Notes on a minibinder series against a putative acetyltransferase

The target is a putative acetyltransferase from Gammaproteobacteria.

Target sequence: MINLEVGTQIHYPILLKVWESSVRATHDFLQEQDIQALRPLLHTYFPDLNITFARLCCDSSIVGFTGVSENRIEMLFVDAAQRGKGVGKRLLRHAIDVQRADELDVNEQNPQAITFYKKHGFETVGRSEVDGQGRPYPLLHMKLRETSQVITYE

Starting design (a minibinder): MRSAEEVIEEMKRLFDEYRREGVPTRRALRYAFREFGFLHAGLLPFPSEDLSRVVEQVLEYAEEEEREE

Predicted complex (target, then binder):
């Protein structure tokens, strides 16, 4: 059983550990120095986002989180040891159904994340090229497929 | 291919534009880094020694801007 809770400043150290675990497992091209270089940026992001984290009932461990701003899912990370246990789905469904998020961007070179979001109703609606800006990865812009009926105002 | 110095300068320019539009400092930083794909959905666009320099210099720039207010 998984409980969702609001994340605040006291949780940030644990959320950073979850983030590190997730990116180490899913981004084999990143070196440890890259991960450490990004930690200060995460501290800047956390206060600007509505953070929800997942806690396992069995041992009270924090195993995943989302960061939502307005209608965008800016962050979604799951501890590598807890993948495949529905943590990501619970966090994503909460972001969609409760927080009303319907947009996100994902790196084109992360097929696991793309597959996950497509399974949960997102579709690609755009792509940012690698332009003259020097970015090494193109981004897919994804938006939640319309599932509501147009006749809600009859 | 843009150098780290060029990316840093462009990020500072974007940050300043958002700040002039009234965007709070922390959000202006997030927007500037988002334009370059940093940490989007957990992915990194720039895995190098230059990554650390870009992050540190842009964060320091924003801190100095706040101190001057």
């Amino acid at each position: 059983m998984i409980n969702l809770e609001v994340g605040t400043q006291i949780h940030y150290p644990i959320l950073l550990k979850v983030w590190e675990s997730s990116v180490r497992a899913t981004h084999d091209f990143l070196q440890e120095q890259d991960i450490q270089a990004l930690r200060p940026l995460l501290h800047t992001y956390f206060p600007d986002l509505n953070i929800t984290f997942a806690r396992l009932c069995c041992d009270s461990s924090i195993v995943g989180f989302t960061g939502v701003s307005e209608n965008r899912i800016e962050m979604l990370f799951v501890d590598a040891a807890q993948r495949g246990k529905g943590v990501g789905k619970r966090l994503l469904r909460h972001a969609i159904d409760v927080q009303r998020a319907d947009e996100l961007d994902v790196n084109e070179q992360n097929p696991q994340a793309i597959t996950f979001y497509k399974k949960h109703g997102f579709e690609t609606v755009g792509r940012s090229e690698v332009d003259g800006q020097g970015r090494p990865y193109p981004l897919l812009h994804m938006k939640l497929r319309e599932t509501s009926q147009v006749i809600t105002y009859e | 291919m843009r150098s780290a110095e060029e990316v840093i300068e462009e990020m500072k320019r974007l940050f300043d534009e958002y700040r002039r539009e009234g965007v709070p400092t922390r959000r202006a930083l997030r927007y500037a880094f988002r334009e370059f794909g940093f940490l989007h959905a957990g992915l990194l666009p720039f895995p190098s020694e230059d990554l650390s320099r870009v992050v540190e210099q842009v964060l320091e720039y924003a801190e100095e801007e706040e101190r001057e207010e």

Every structure and every binding effect in these notes is computed, not measured, so experiments could show something different.

1. The first design makes two replacements in the starting design, which serves as the template: R2Q in the N-terminal loop and L51R in helix 3. The modelled interface deteriorates, and the template stays as it is. Arg2 packs against target Gly132, while Gln2 only grazes Gln133. Leu51 rests on target Asp34 and Leu38; Arg51 forms a salt bridge with Asp34 but gives up Leu38. Binder Phe38 also loses target Leu41. A likely reason is that a charged side chain covers nonpolar Leu38 less well than leucine does.

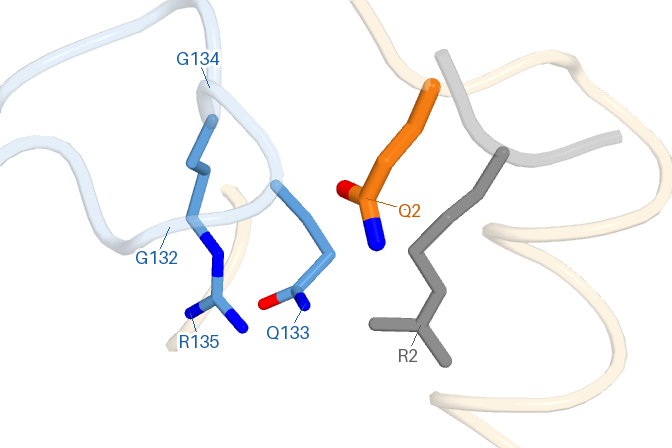
R2Q beside target Gly132, Gln133, Gly134 and Arg135, with the old side chain gray, the new one orange and the target's residues blue. Here and below, any dashes link polar atoms that lie close in one sampled model; the description keeps to bonds found in a majority of the models.

2. The next design carries one replacement, F46L, in the loop before helix 3. It is computed to be unfavorable, and the template is kept. Neither Phe46 nor Leu46 holds a steady contact with the target. The visible losses lie in helix 2, where Arg26 and Leu29 both come away from target Thr44. The effect therefore seems indirect, and the contacts do not show how it arises.

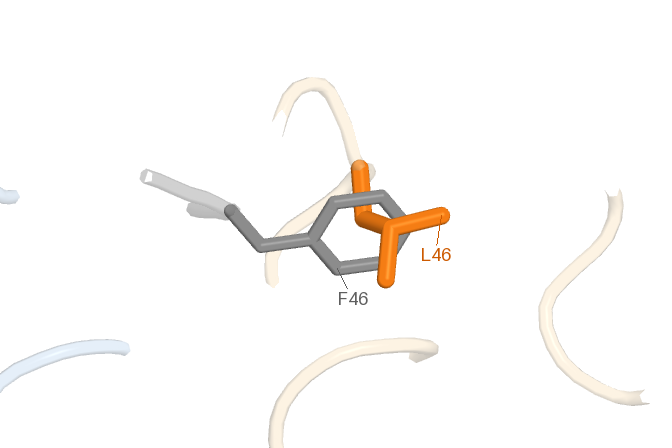
F46L, with the old binder laid onto the new pose and no target residue close enough to be drawn.

3. R2E and L43I, both in loops, are tried together. Predicted affinity decreases, and neither replacement is kept. Glu2 packs on target Gly134, and its side chain hydrogen-bonds to the backbone of Arg135. Ile43 packs on target His27, where Leu43 makes only light contact with His27 and Asn107. Locally, then, contacts are gained. Farther away, Arg27 loses its packing on target Asp48 and Leu29 loses Thr44, which may outweigh those gains.

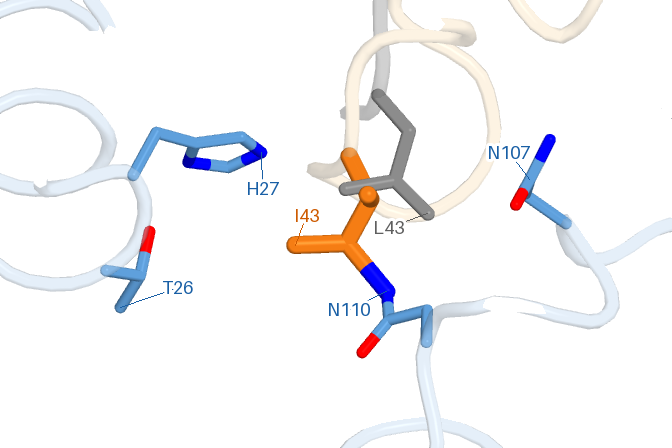
L43I beside target Thr26, His27, Asn107 and Asn110.

4. S52W puts a large aromatic side chain on helix 3. The design is computed to be unfavorable, and the template is unchanged. Ser52 only brushes target Ala37. Trp52 packs on Gln33, and its backbone hydrogen-bonds to Asp34. The binder shifts as a whole: His40 gains Val106 and Asn107, and Ala41 gains Leu104, but Leu51 leaves Leu38 and Leu29 leaves Thr44. The bulk of tryptophan probably displaces packing that the smaller serine allows.

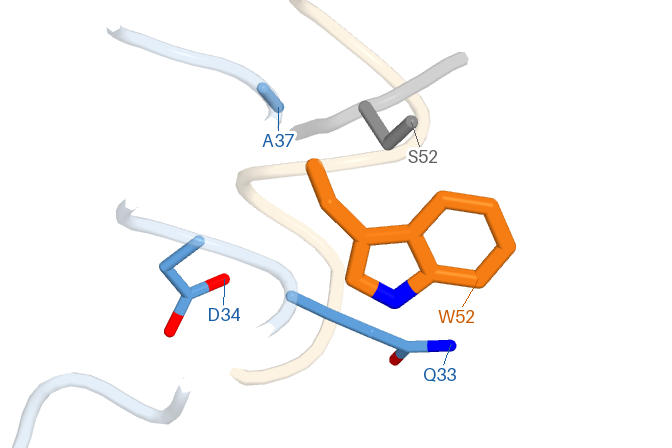
S52W beside target Gln33, Asp34 and Ala37.

5. F33Y in helix 2 and L39Y in the following loop are combined. The modelled interface deteriorates greatly, and the template stands. Phe33 packs on target Leu41, and Leu39 packs on Leu41, Leu42 and Tyr45. With both tyrosines in place, the model gives no placement reliable enough for reading contacts. One plausible reason is that the added hydroxyl groups suit this largely nonpolar patch poorly, though the two replacements cannot be separated.

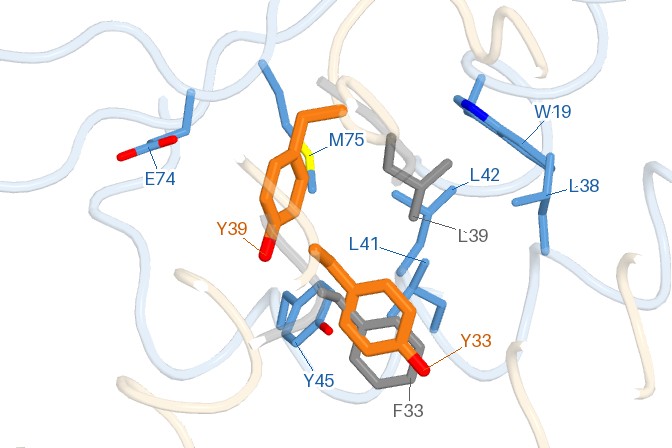
L39Y and F33Y beside target Trp19, Leu38, Leu41, Leu42, Tyr45, Glu74 and Met75.

6. R26F and R30A remove two arginines from helix 2. Predicted affinity decreases, and the template is retained. Arg26 packs on target Thr44 and Pro47. Arg30 does more: it packs on Tyr45 and Leu49, forms salt bridges with Asp48 and Glu74, and hydrogen-bonds to Ser69. The new binding pose is too uncertain to interpret. Still, alanine cannot replace arginine's positive charge opposite two acidic residues, which probably contributes to the loss.

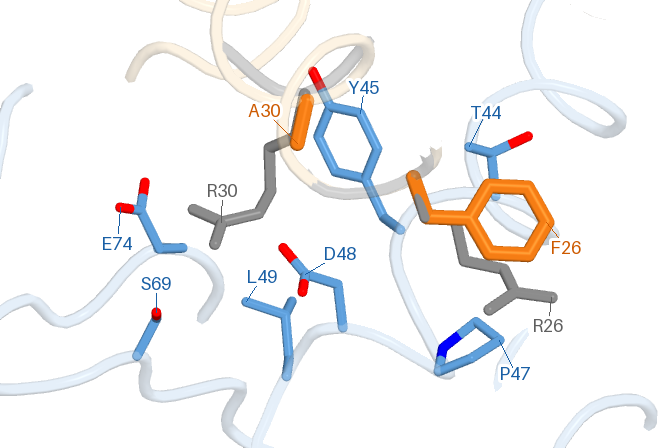
R30A and R26F, with the variant laid onto the earlier pose, beside target Thr44, Tyr45, Pro47, Asp48, Leu49, Ser69 and Glu74.

7. H40F and L43Y change the loop between helices 2 and 3. The modelled interface improves, and both replacements enter the template. His40 packs on target Asp105 and Leu139, and its side chain hydrogen-bonds to the backbone of Asp105. After a shift in pose, Phe40 packs on Trp19, Leu38, Leu41, Leu42, Tyr45, Met75 and Phe77. Tyr43, where leucine makes only light contact, packs on Phe29, Asn107, Gln109, Asn110 and Tyr137, and its side chain hydrogen-bonds to the backbone of Gln109. The nonpolar ring of Phe40 plausibly suits its greasy surroundings, but the pair shares the credit.

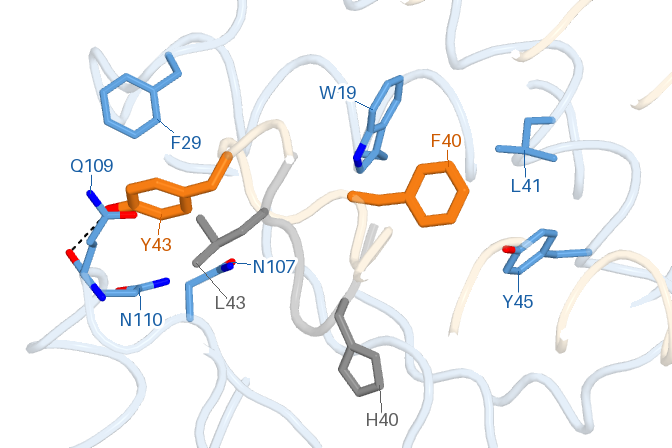
H40F and L43Y, with the old binder laid onto the new pose, beside target Trp19, Phe29, Leu41, Tyr45, Asn107, Gln109 and Asn110.

8. A41P and S48L are placed in the same long loop. This design is computed to be strongly unfavorable, so neither is kept. Ala41 lightly touches target Val23, Phe77, Asn107 and Asn110; Pro41 packs on His27 and Leu30 instead. Ser48 hydrogen-bonds to Gln33 and Asp34, whereas Leu48 packs on Leu30 and Asp34. The pose moves, and Glu35 gains a salt bridge with Arg135, but Arg27 loses its packing on Asp48 and the backbone of Arg2 loses its hydrogen bond to Gln133. Proline's restricted backbone may force part of this rearrangement.

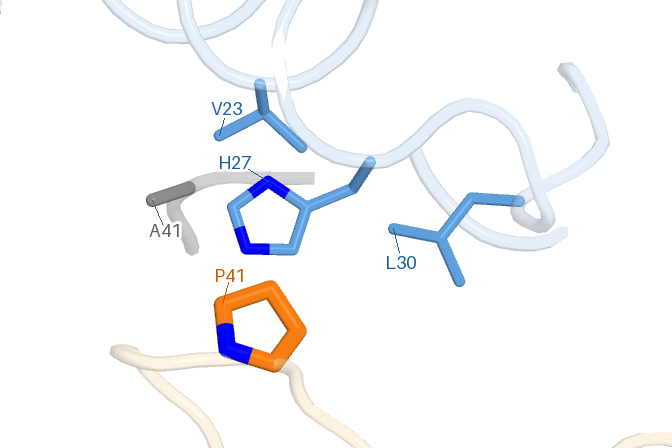
A41P, with the old binder laid onto the new pose, beside target Val23, His27 and Leu30.

9. F40L and G42F are tried together in that loop. Predicted affinity decreases greatly, and the template keeps Phe40 and Gly42. Phe40 packs on a broad set of target residues, from Trp19 and Leu38 to Met75 and Phe77; Leu40 merely grazes Glu74. Phe42 packs on Tyr117, whereas glycine makes only light contact with Val23, Phe29 and Leu30. The pose shifts as well. Leucine's smaller, non-aromatic side chain probably fills the space around position 40 less well, though Phe42 may also contribute.

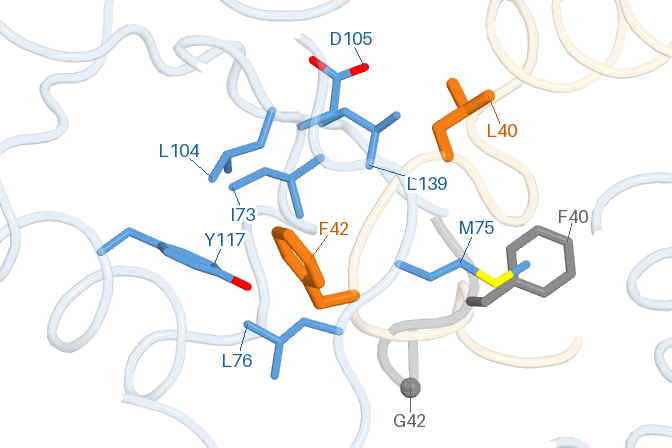
F40L and G42F, with the old binder laid onto the new pose, beside target Ile73, Met75, Leu76, Leu104, Asp105, Tyr117 and Leu139.

10. R2M is a single replacement in the N-terminal loop. The modelled interface deteriorates greatly, and Arg2 remains in the template. The backbone of Arg2 hydrogen-bonds to target Gln133; Met2 packs on Gly134 without that bond. Met1 also leaves Gln133, and Arg30 loses Leu49 and its hydrogen bond to Ser69. In return, Arg34 gains a salt bridge with Asp105. These exchanges do not clearly explain so large a drop.

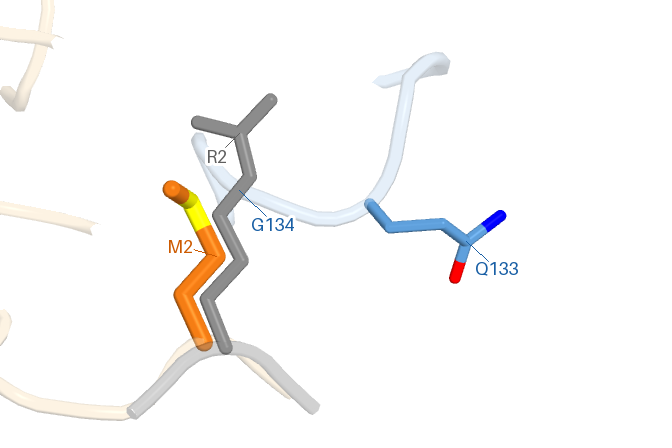
R2M, with the old binder laid onto the new pose, beside target Gln133 and Gly134.

11. A4E in helix 1 accompanies S48N in the loop before helix 3. The pair is computed to be strongly unfavorable and is not carried forward. Ala4 barely reaches target Gln133, and Glu4 has no steady contact. Ser48 hydrogen-bonds to Gln33 and Asp34, while Asn48 packs on Arg135 and hydrogen-bonds to Tyr137. As the pose shifts, Ala41 and Gly42 gain backbone hydrogen bonds, but Arg2, Gly37 and Phe40 lose theirs. With contacts both won and lost, the cause stays unclear.

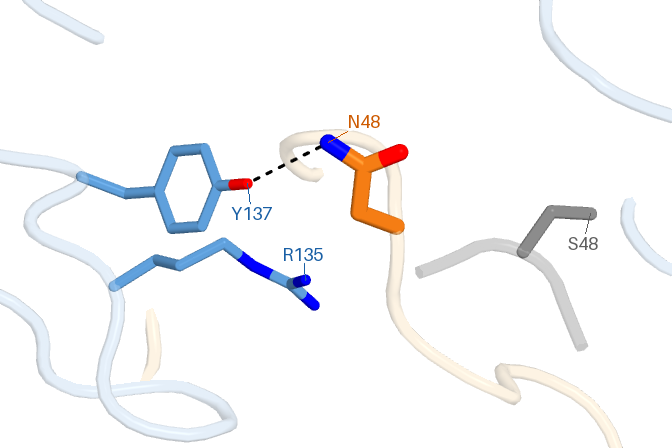
S48N, with the old binder laid onto the new pose, beside target Arg135 and Tyr137.

12. G42M and F46D alter two loop positions. Predicted affinity decreases greatly, and the template is unchanged. Gly42 sits lightly against target Val23, Phe29 and Leu30, and Phe46 packs on Gln133. The model cannot place the altered binder dependably, so its new contacts are not interpretable. Methionine may be too bulky for glycine's place, but the design cannot separate that from the effect of the new negative charge at position 46.

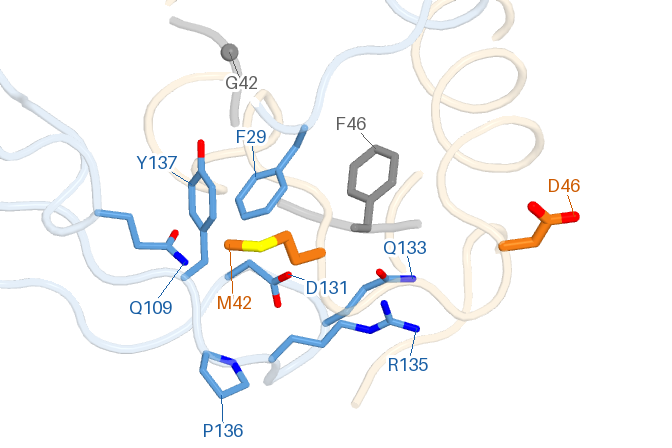
G42M and F46D, with the variant laid onto the earlier pose, beside target Phe29, Gln109, Asp131, Gln133, Arg135, Pro136 and Tyr137.

13. E49P stands alone, in the loop leading to helix 3. It is computed to be favorable, and Pro49 joins the template. Neither Glu49 nor Pro49 holds a steady contact with the target, so the benefit must be indirect. The pose shifts: Leu29 packs on target Leu41, and the backbones of Phe40 and Ala41 hydrogen-bond to those of Leu76 and Glu74. Some contacts are lost, including Arg27's salt bridge with Glu70. Proline may help by limiting the loop's flexibility.

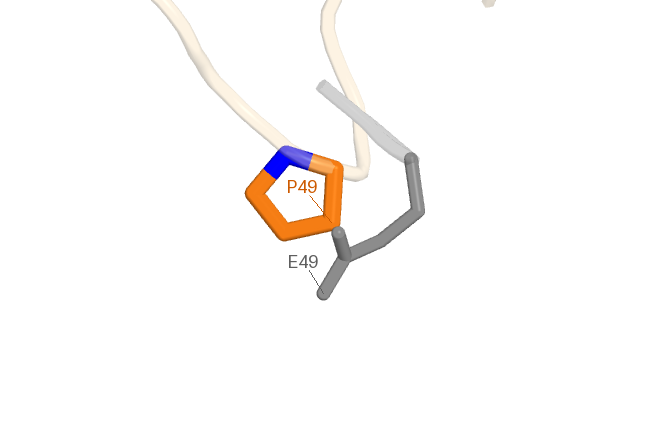
E49P, with the old binder laid onto the new pose and no target residue close enough to be drawn.

14. R34E in helix 2 is paired with S52H in helix 3. The modelled interface deteriorates greatly, and the template keeps Arg34 and Ser52. Arg34 packs on target Arg72 despite their like charges, and it forms a salt bridge with Glu74. Glu34 instead faces Glu74 with the same charge. His52 packs on Gln33, just as Ser52 does. Turning an attraction into a repulsion is a plausible main cause, although S52H is not tested separately.

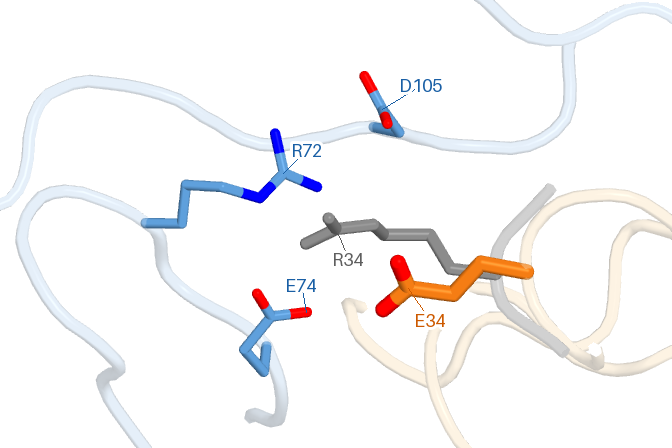
R34E beside target Arg72, Glu74 and Asp105.

15. R2L and F38L put leucine at two loop positions. Predicted affinity decreases greatly, and neither is kept. Arg2 has a salt bridge with target Asp131 and packs on Gly134; Leu2 retains only Gly134. Position 38 packs on target Leu38 before and after. Elsewhere, Phe40 and Ala41 lose their backbone hydrogen bonds to Leu76 and Glu74. Those losses, together with the missing charge at position 2, may explain the result, but the two replacements cannot be told apart.

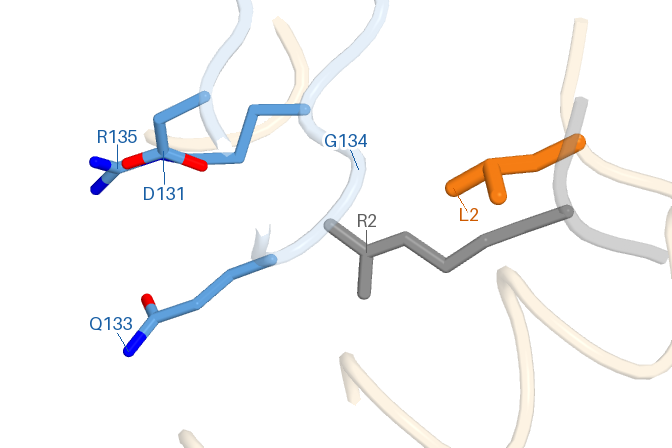
R2L beside target Asp131, Gln133, Gly134 and Arg135.

16. R2K and F40Q come next. The design is computed to be unfavorable, and the template stays. Lys2 packs on target Asp131 but lacks arginine's salt bridge there. Phe40 packs on Leu38, Leu42, Tyr45, Met75 and Phe77, while Gln40 packs on Asp105 and Leu139 and loses the backbone pairing with Leu76. Leu39 also leaves Asp105 and Val106. A polar amide is probably a poor substitute for an aromatic ring in such nonpolar company.

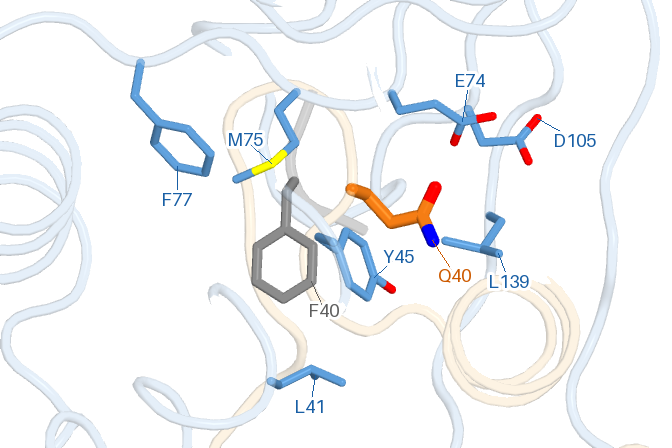
F40Q beside target Leu41, Tyr45, Glu74, Met75, Phe77, Asp105 and Leu139.

17. F46P and S48I reshape the loop before helix 3. The modelled interface improves, and both replacements are carried forward. Phe46 packs on target Pro136 and Tyr137, and Pro46 keeps Pro136. Ser48 has no steady contact in this template, whereas Ile48 packs on Pro136. In helix 2, Arg26 takes up a salt bridge with Asp48 as Arg27 and Arg30 lose theirs. Added nonpolar contact with Pro136 may help, but the share of each replacement is unknown.

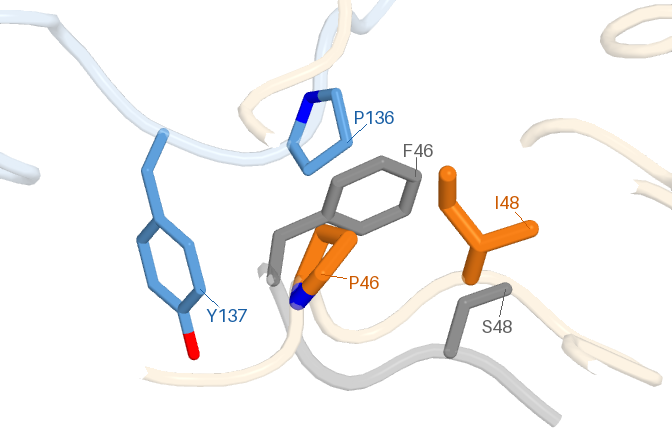
F46P and S48I beside target Pro136 and Tyr137.

18. R2M is tried again, alone, in the updated template. Predicted affinity is essentially unchanged, and the template retains Arg2. The side chain of Arg2 hydrogen-bonds to the backbone of target Gln133 and packs on Gln133 and Gly134. Met2 only skims Gln133 and Arg135. Phe36 gains Tyr137, while Arg26 loses Thr44. Arginine's contacts here may add little to the modelled binding, or the changes elsewhere may offset their loss.

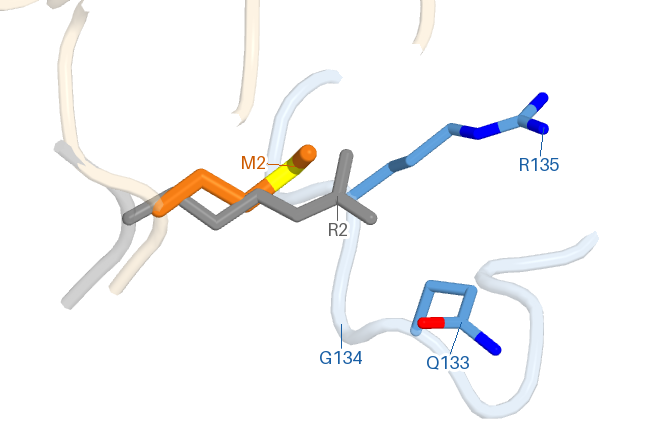
R2M beside target Gln133, Gly134 and Arg135.

The best design overall is therefore the template from paragraph 17, with H40F, L43Y, F46P, S48I and E49P. It is computed to be far more favorable than the starting design.

Final design: MRSAEEVIEEMKRLFDEYRREGVPTRRALRYAFREFGFLFAGYLPPPIPDLSRVVEQVLEYAEEEEREE

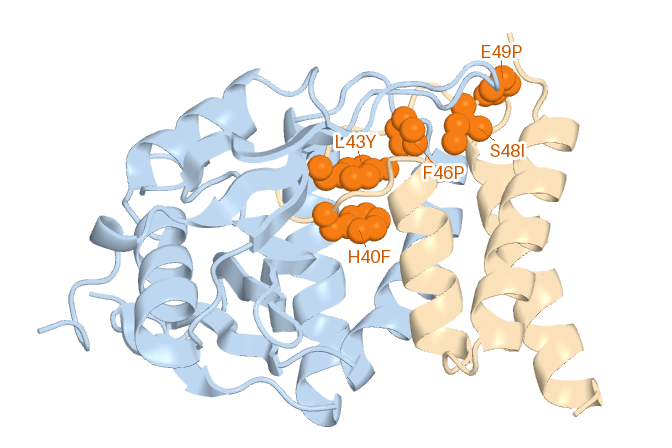
The whole final complex, with the target pale blue, the binder pale orange and the side chains that differ from the start shown as orange spheres.

What the predictions favor is a binder that fills a nonpolar patch and answers the acidic residues beside it. Position 40 is central: phenylalanine packs among target Leu42, Tyr45, Met75 and Phe77, and both leucine and glutamine there came with poorer results, each alongside a second replacement. Phe33, Phe38, Leu51 and Leu59 extend the nonpolar contact around Leu38, Pro40 and Leu41.

Helix 2 wants positive charge. Arg26 and Arg30 face Asp48 and Glu74, and Arg34 also pairs with Glu74; glutamate at position 34 looks especially unsuitable. In the loop before helix 3, proline at 49 is favored on its own evidence, while Pro46 and Ile48 are supported only as a pair, next to target Pro136. Position 48 is sensitive to its setting, since leucine and asparagine fared badly in an earlier template, each with a partner.

The predictions advise against bulk at positions 42 and 52, although only S52W was tested alone. Position 2 gives no firm rule: methionine was strongly unfavorable in one template and neutral in a later one. A side chain's value depends on the pose around it, so a replacement is worth testing again once that pose has changed.